# Side-chain replacements in a minibinder against a TnsA endonuclease N-terminal domain-containing protein

The target was a bacterial TnsA endonuclease N-terminal domain-containing protein, of which the sequence used here may represent a single domain. Its site combined residues near the amino terminus with helix, strand and loop residues from further along the chain.

Target sequence: MVINFFAEQCQSQTNQIKFGICDDPSPSKHPAYIDKENSHKWIAIVENNQGIAVVFTAIDNCIEILRPDGKMSSRCDCMLTYDSKIIFVELKERNYKNSEWIEDGDRQLRKTIEVFKHNYDLTDYKSKKAYIANRKKPHFQYSHKERMQKFRNDTGVRLSIENIIRIP

Starting sequence of the 64-residue minibinder: MARRRRSLRVRVFDPTPKRERRVFRALRRQARQIAPGARVRESRRYGERADGRPYVVLRVTFYA

Predicted complex (target, then binder):
């Protein structure tokens, strides 16, 4: 499966010290985007205290990822790249009492990483991280230690379940 | 203050001319954002994995 994760029409850039990642409510067909001014819209918060040049790439609703049967593959919302580092991001706005949104996000991130690895050598990145960022449940990381370890063992990517993304 | 040689690289599996052009375009754009106005040089190195799968390493080099 040949996928262009570097599609220019899906990318934007920022060096802002702090910015947000937004996604329009369902049933929207629009890709995720970055925002610098309206913090009330931010699902994930990116803290970029050194002002590093960060490339944002929308994935869902922008980059086509098709299964061999021609149907759309599951995928995460976006990724961030900077200084030979990569962060995959899944955005959630769920207030479920169970862990369904975590399992969904884990699956979406794993599928995206799998497709990325099929096209590019992920080991070329010095740091490889993934976030499940839920606006409704910030800082939820402690209770999922075993999941995060398995995710790293299976993918080589370090998972965080937190809506604050810290760069570097 | 001495400028330093920087490089950005991506290894692409199953390369085609179209895939290479798309990645180079993205790498050039990223390089220019790091160092506006910098002269950018492109290079490529083809290879195969142990299982015979072809790849290319695409590299963009500049001073920043």
């Amino acid at each position: 499966m040949v996928i262009n994760f570097f599609a220019e029409q899906c990318q934007s850039q920022t060096n802002q010290i702090k910015f947000g990642i937004c996604d329009d409510p369902s049933p929207s067909k629009h890709p995720a985007y970055i925002d610098k001014e309206n913090s009330h819209k931010w699902i994930a918060i990116v803290e970029n205290n050194q002002g590093i040049a960060v490339v944002f790439t929308a994935i869902d609703n922008c980059i086509e990822i098709l299964r061999p049967d021609g149907k759309m593959s599951s995928r995460c919302d976006c990724m961030l790249t900077y200084d030979s580092k990569i962060i995959f991001v899944e955005l959630k706005e769920r207030n479920y009492k169970n862990s369904e949104w975590i399992e969904d996000g884990d699956r979406q991130l794993r599928k995206t990483i799998e497709v990325f690895k099929h096209n590019y050598d992920l080991t070329d990145y010095k740091s490889k991280k993934a976030y499940i960022a839920n606006r409704k449940k910030p800082h939820f990381q402690y209770s999922h230690k075993e999941r995060m370890q398995k995710f790293r063992n299976d993918t080589g990517v370090r998972l965080s379940i937190e809506n604050i993304i810290r760069i570097p | 203050m001495a400028r330093r040689r920087r490089s950005l690289r991506v290894r692409v599996f199953d390369p085609t001319p179209k895939r290479e052009r798309r990645v180079f375009r993205a790498l050039r754009r990223q390089a220019r954002q790091i160092a506006p106005g910098a002269r950018v040089r492109e290079s490529r190195r083809y290879g195969e994995r142990a299982d015979g799968r072809p790849y290319v390493v695409l590299r963009v080099t500049f001073y920043a």

All structures and effects on binding described here were computed, and however plausible, none was measured. At each step, a script altered the best design so far, termed the parent sequence, and the variant was compared with that parent. The starting design could not be placed on the target with confidence.

## Step 1: R22D

R22D, in the binder's first helix, was expected to enhance affinity greatly. Whereas the Arg22 design had no reliable placement, Asp22 formed a hydrogen bond with target Asn4 and lay against target Phe6. A short carboxylate is well suited to accepting a hydrogen bond from an asparagine amide, and it may also have eased repulsion within this arginine-rich helix. The variant became the parent sequence.

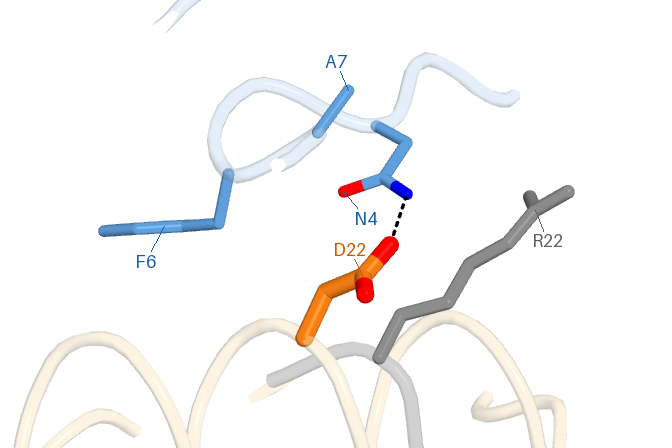
R22D near target Asn4, Phe6 and Ala7, with the old side chain in gray, the new one in orange and target residues in blue. The close-ups each come from a single predicted structure, whose polar contacts are dashed; the text counts only contacts that most of the models share.

## Step 2: F13Y

With F13Y, in the binder's first strand, the design ranked about level with its parent. Both aromatic residues rested against target Asn119, Tyr120 and Asp121, and both made a backbone-to-backbone hydrogen bond with Asn119. The added hydroxyl found no partner, while the salt bridge from binder Arg11 to target Asp121 disappeared without evident cost. Phe13 was retained.

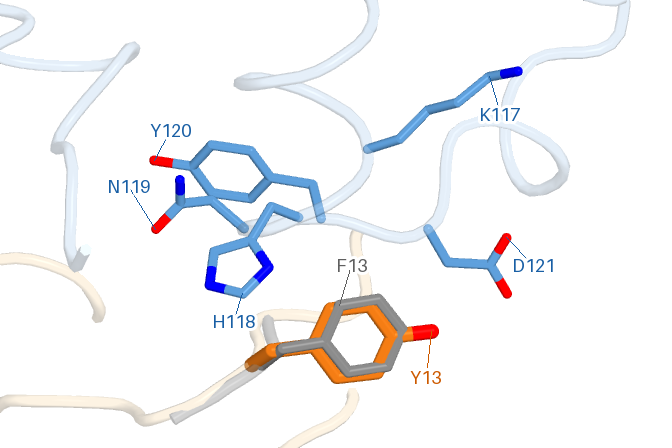
F13Y beside target residues Lys117 to Asp121.

## Step 3: F13D

Replacing the same residue with aspartate, F13D, was expected to hurt severely. The variant no longer had a dependable position on the target. Removing the ring probably sacrificed its packing along target Asn119 to Asp121, and a new negative charge near Asp121 may have added repulsion. The replacement was discarded.

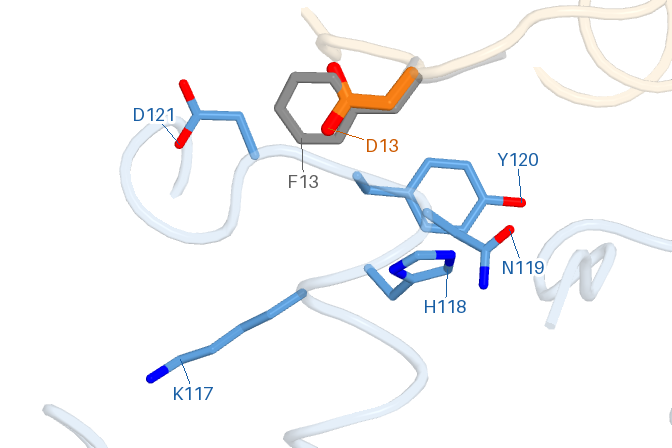
F13D overlaid on the parent's pose, with target residues Lys117 to Asp121.

## Step 4: R9Q and R19Y

The combination of R9Q in the first strand and R19Y in the first helix ranked far lower than the parent sequence. Binder Arg9 had formed a salt bridge with target Asp124; glutamine kept contact and offered a hydrogen bond, but lacked the complementary charge. Binder Arg19 had touched target Val2 and Asn4 while hydrogen bonding to both the backbone and side chain of Asn119. Tyrosine lay along Val2, Ile3 and Asn4 and bonded to the Val2 backbone, but lost Asn119. Either loss could have been responsible, and neither replacement was kept.

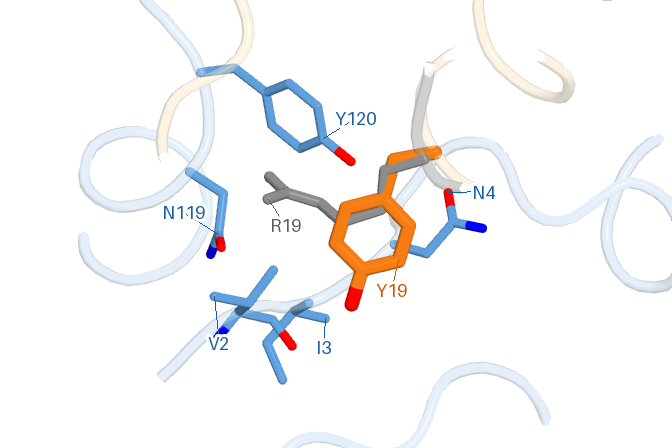
R19Y with target Val2, Ile3, Asn4, Asn119 and Tyr120.

## Step 5: V10K

V10K, in the first strand, was expected to reduce affinity sharply. Binder Val10 had sat against the ring of target Phe6, whereas the lysine variant could not be positioned reliably. The likely difficulty was the cost of burying a charged amine in an aromatic environment, so the parent sequence stood.

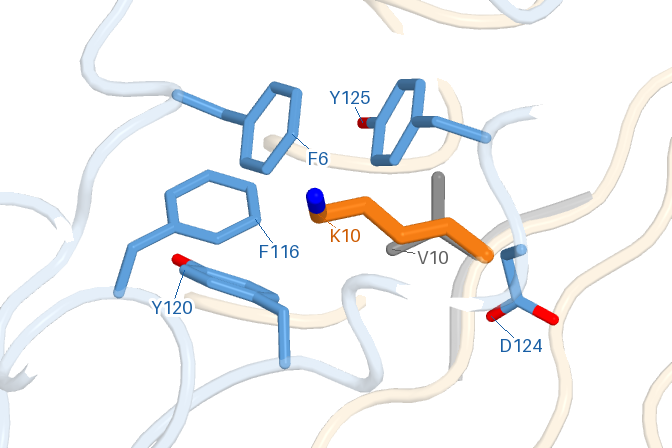
V10K superimposed on the parent's pose, near target Phe6, Phe116, Tyr120, Asp124 and Tyr125.

## Step 6: F13I and R53G

Made together, F13I and R53G were expected to hurt a great deal. Ile13 preserved the backbone hydrogen bond with target Asn119 and touched His118, Asn119 and Tyr120, but did not reach Asp121 as phenylalanine had. In the binder's third strand, Arg53 had lain against target His118 and hydrogen bonded to its side chain and backbone; glycine made no lasting contact. Loss of that attachment, loss of the ring, or a more flexible strand could each have contributed. The pair was rejected.

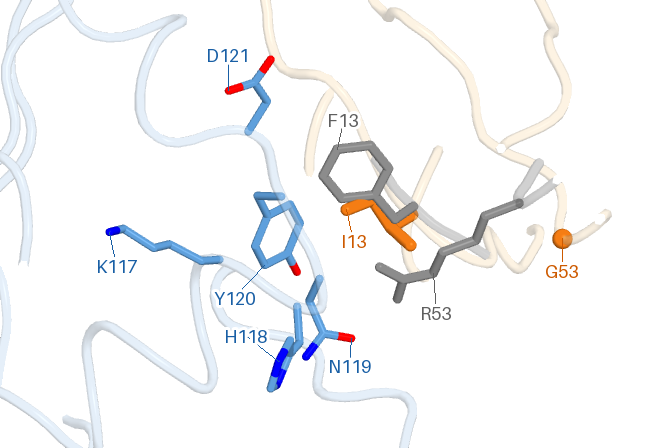
F13I and R53G around target residues Lys117 to Asp121.

## Step 7: V10I

The conservative replacement V10I ranked higher than its parent. Valine had contacted only target Phe6, whereas isoleucine reached Tyr120 as well. Its extra carbon apparently filled space between these rings while preserving the hydrophobic, β-branched character that suits a strand. The design carrying R22D and V10I became the parent sequence.

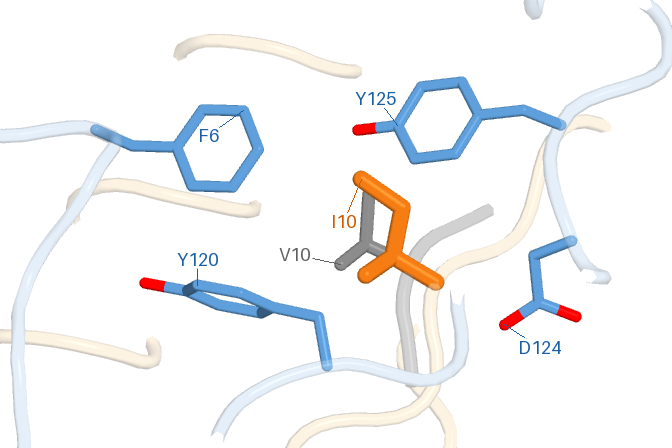
V10I among target Phe6, Tyr120, Asp124 and Tyr125.

## Step 8: V12A

V12A, further along the first strand, was expected to reduce affinity. Alanine still touched target Tyr120, as valine had, and binder Arg19 gained contact with the same ring. The contacts alone therefore did not explain the decline, although a lone methyl group presumably buried less surface and supported the strand less well. Val12 remained.

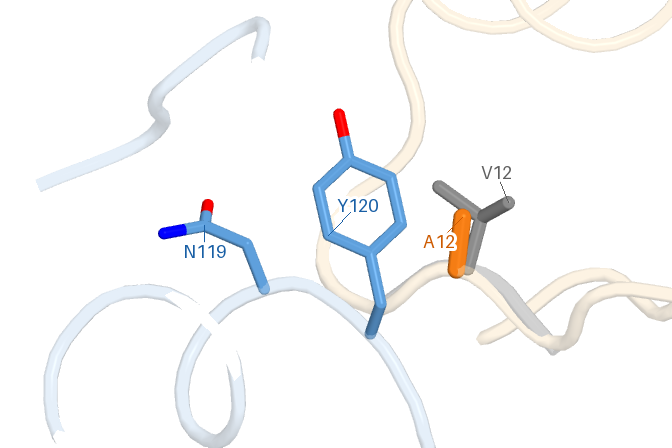
V12A next to target Asn119 and Tyr120.

## Step 9: R25L

In the first helix, R25L left the ranking essentially unchanged. Binder Arg25 had formed a salt bridge with target Glu8 and a hydrogen bond to the backbone of Phe6, while leucine only grazed Glu8. These polar interactions seemed to contribute little net benefit, perhaps because water competed for them. The replacement was not adopted.

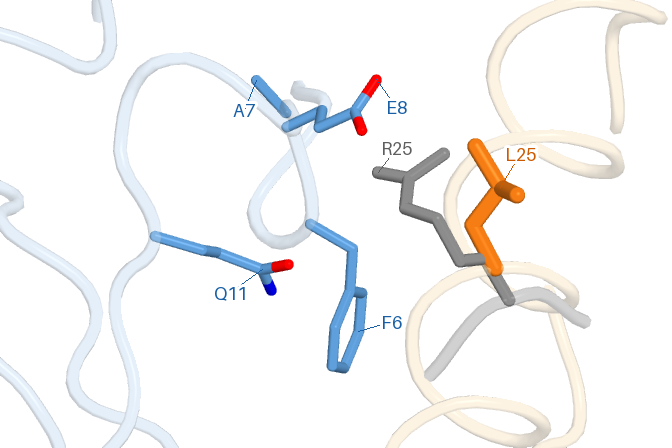
R25L with target Phe6, Ala7, Glu8 and Gln11.

## Step 10: V23L

The variant with V23L, also in the first helix, ranked far lower. Binder Val23 had rested on target Phe6, and leucine extended that contact to Tyr120, but the hydrogen bond between binder Gln33 and target Gln13 was lost. The longer side chain may have crowded the aromatic patch and shifted the helix. Reaching Tyr120, which had accompanied a gain at position 10, was thus no guarantee of improvement, and valine was kept.

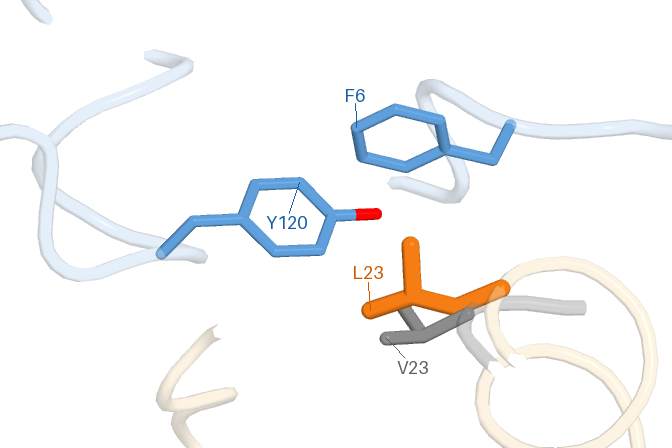
V23L facing target Phe6 and Tyr120.

## Step 11: R9F

A large reduction in affinity was expected from R9F. Phenylalanine stayed against target Asp124 but could not reproduce the arginine's salt bridge, and binder Arg19 lost its hydrogen bond to the backbone of target Ile3. Like the glutamine of step 4, this replacement removed the positive charge, and here it did so without a second edit, suggesting that the charge mattered. The parent sequence was unchanged.

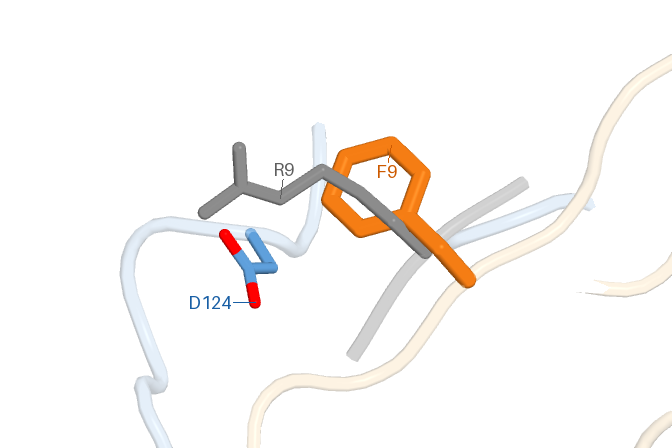
R9F opposite target Asp124.

## Step 12: F13Y

Applied to the parent containing Ile10, F13Y was expected neither to help nor to hurt appreciably. Tyrosine reproduced phenylalanine's contacts with target Asn119, Tyr120 and Asp121, including the backbone hydrogen bond to Asn119. The shared ring appeared to be the useful feature, and Phe13 stayed.

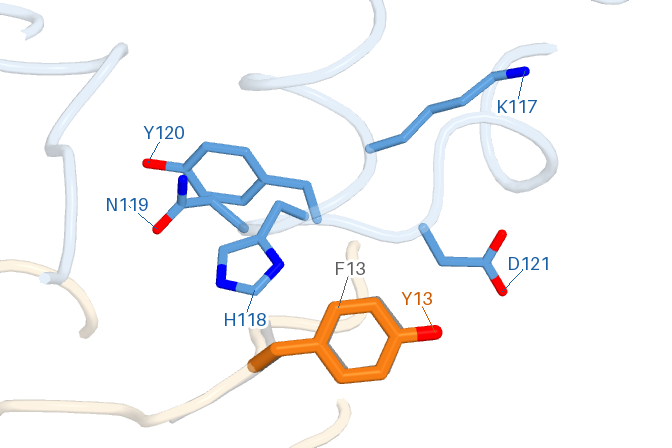
F13Y alongside target residues Lys117 to Asp121.

## Step 13: I10N and Q30V

I10N, paired with Q30V in the first helix, ranked far below the parent sequence. No trustworthy binding arrangement emerged. Binder Ile10 had been in contact with target Phe6 and Tyr120, whereas Gln30 had merely brushed Tyr82, Asp83 and Ser84. Given the result with V10K, a polar side chain at position 10 was the more likely cause, although an effect of Q30V could not be excluded. Both were discarded.

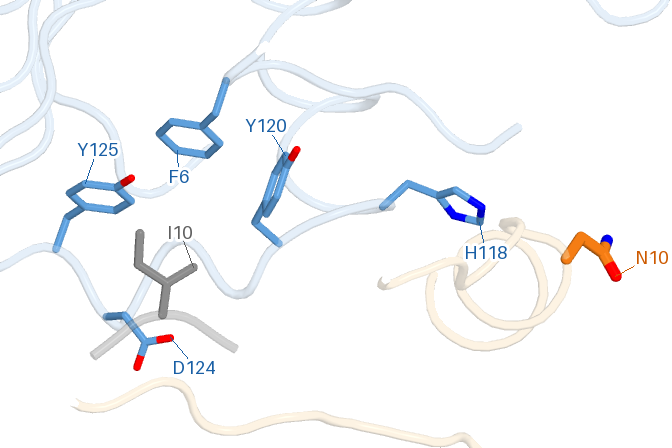
I10N laid over the parent's pose, with target Phe6, His118, Tyr120, Asp124 and Tyr125.

## Step 14: Q33W

Q33W, late in the first helix, ranked much the same as its parent. Glutamine had hydrogen bonded to target Gln13 and touched Ala53; tryptophan gave up the bond and spread across Gln13, Thr14, Asn15 and Ala53. Elsewhere, binder Arg29 gained a salt bridge with target Glu8, and binder Asp22 exchanged packing against Phe6 for packing against Asn4. Binder Arg19 lost its contact with target Asn4 and its bond to the Ile3 backbone. Gains and losses may have cancelled, and the replacement was not carried forward.

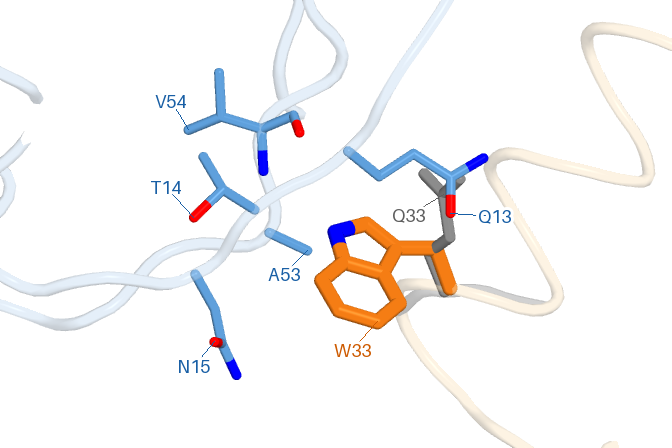
Q33W near target Gln13, Thr14, Asn15, Ala53 and Val54, with the old binder overlaid on the new pose.

## Step 15: R19W

R19W was expected to reduce affinity substantially. Tryptophan covered target Val2, Ile3, Asn4, Asn119 and Tyr120, but made none of the arginine's hydrogen bonds to Asn119 or to the Ile3 backbone. An additional backbone hydrogen bond from binder Phe13 to target Asn119 did not compensate. As with tyrosine in step 4, an aromatic ring seemed a poor substitute for a flexible side chain able to donate hydrogen bonds in several directions. Arg19 was retained.

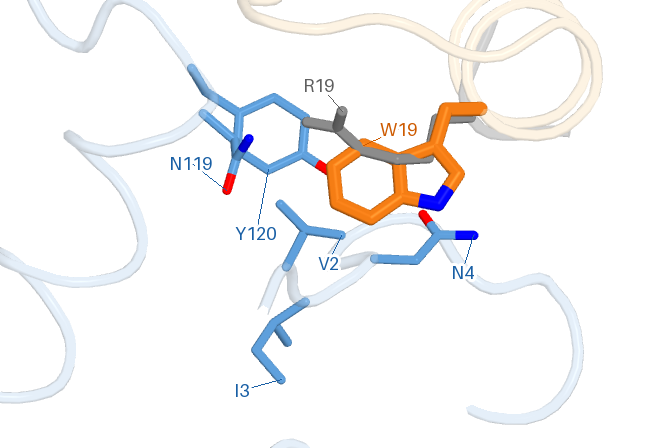
R19W amid target Val2, Ile3, Asn4, Asn119 and Tyr120.

## Step 16: Q33G and Y46K

Together, Q33G and Y46K were expected to help. Gly33 lacked the hydrogen bond to target Gln13 and only skimmed Ala53, while position 46, in the binder's second strand, had no persistent target contact as either tyrosine or lysine. Binder Ile34 gained contact with target Asp83, and binder Arg29 lost a hydrogen bond to target Gln13. The end of the helix may have settled differently, but the contacts offered no clear explanation and neither replacement could be credited alone. Both entered the parent sequence.

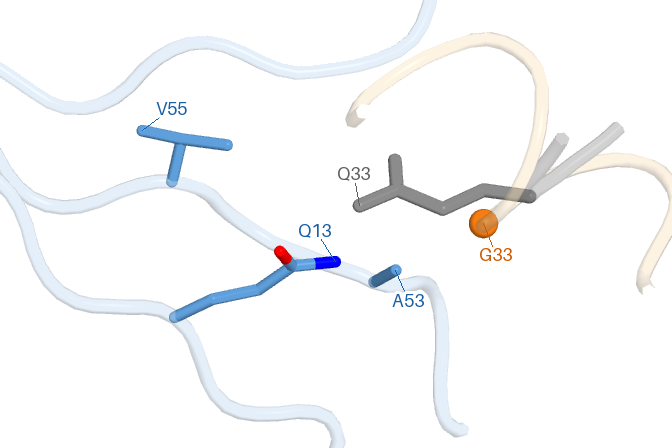
Q33G with target Gln13, Ala53 and Val55.

## Step 17: F13Y

On this parent, F13Y again produced no notable change in ranking. The ring kept its place against target Asn119, Tyr120 and Asp121, and the backbone bond to Asn119 persisted. As in step 2, binder Arg11 lost its salt bridge with target Asp121, suggesting that this pairing was not critical. Phenylalanine remained.

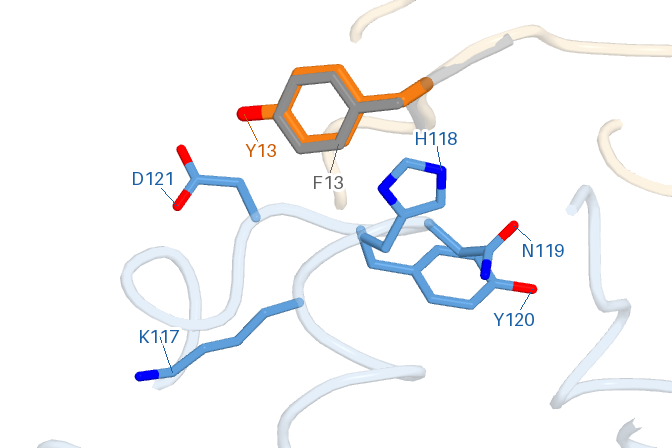
F13Y against target residues Lys117 to Asp121.

## Step 18: V23Y

V23Y ranked lower than the parent sequence. Tyrosine kept valine's contact with target Phe6, reached Tyr120 and hydrogen bonded to Tyr125. However, binder Ile10 lost contact with target Phe6, and binder Arg9 no longer lay against Asp124. As with leucine, added bulk at position 23 appeared to make new contacts at the expense of existing ones, and the replacement was rejected.

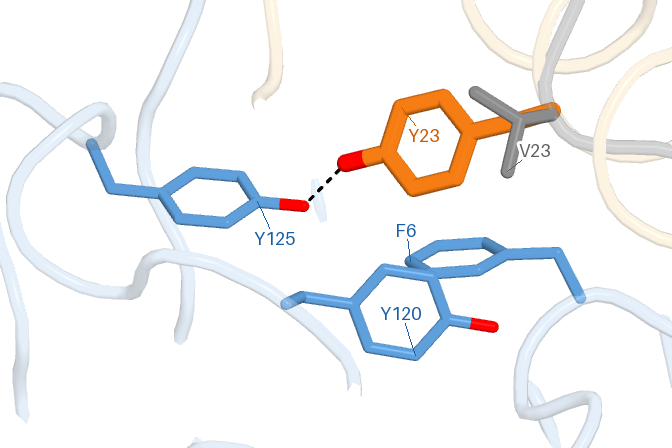
V23Y near target Phe6, Tyr120 and Tyr125.

## The resulting design

The best design was that of step 16, carrying V10I, R22D, Q33G and Y46K. It ranked far higher than the starting design, and its interface was predicted with confidence.

Final sequence: MARRRRSLRIRVFDPTPKRERDVFRALRRQARGIAPGARVRESRRKGERADGRPYVVLRVTFYA

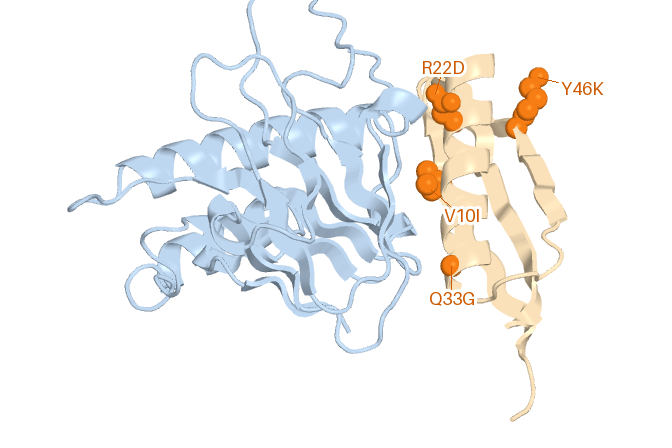
The whole final complex, with the target in pale blue, the binder in pale orange and side chains that differ from the start as orange spheres.

## What the predictions favored

The predictions favored closely fitted hydrophobic side chains over target Phe6 and Tyr120. Isoleucine was preferred to valine at binder position 10, valine to alanine at 12, and valine to the larger leucine or tyrosine at 23. At position 13, either phenylalanine or tyrosine suited target Asn119 to Asp121, where the backbones of binder residues 11 and 13 paired with the target's.

Around this patch, they favored specific polar partners: Asp22 for target Asn4, Arg9 for target Asp124, and Arg19 to link the target's amino terminus with Asn119. Arg53 against target His118 also appeared worth keeping, although it was never changed alone. Positions 25 and 33 were more permissive, and Gly33 with Lys46 was supported only as a pair.

The changes to avoid were charged or polar residues at position 10, aspartate at 13, a smaller side chain at 12, extra bulk at 23, a return to arginine at 22, and aromatic replacements for Arg9 or Arg19. Touching more of the target was not expected to help when it came at the cost of these close fits and polar pairings.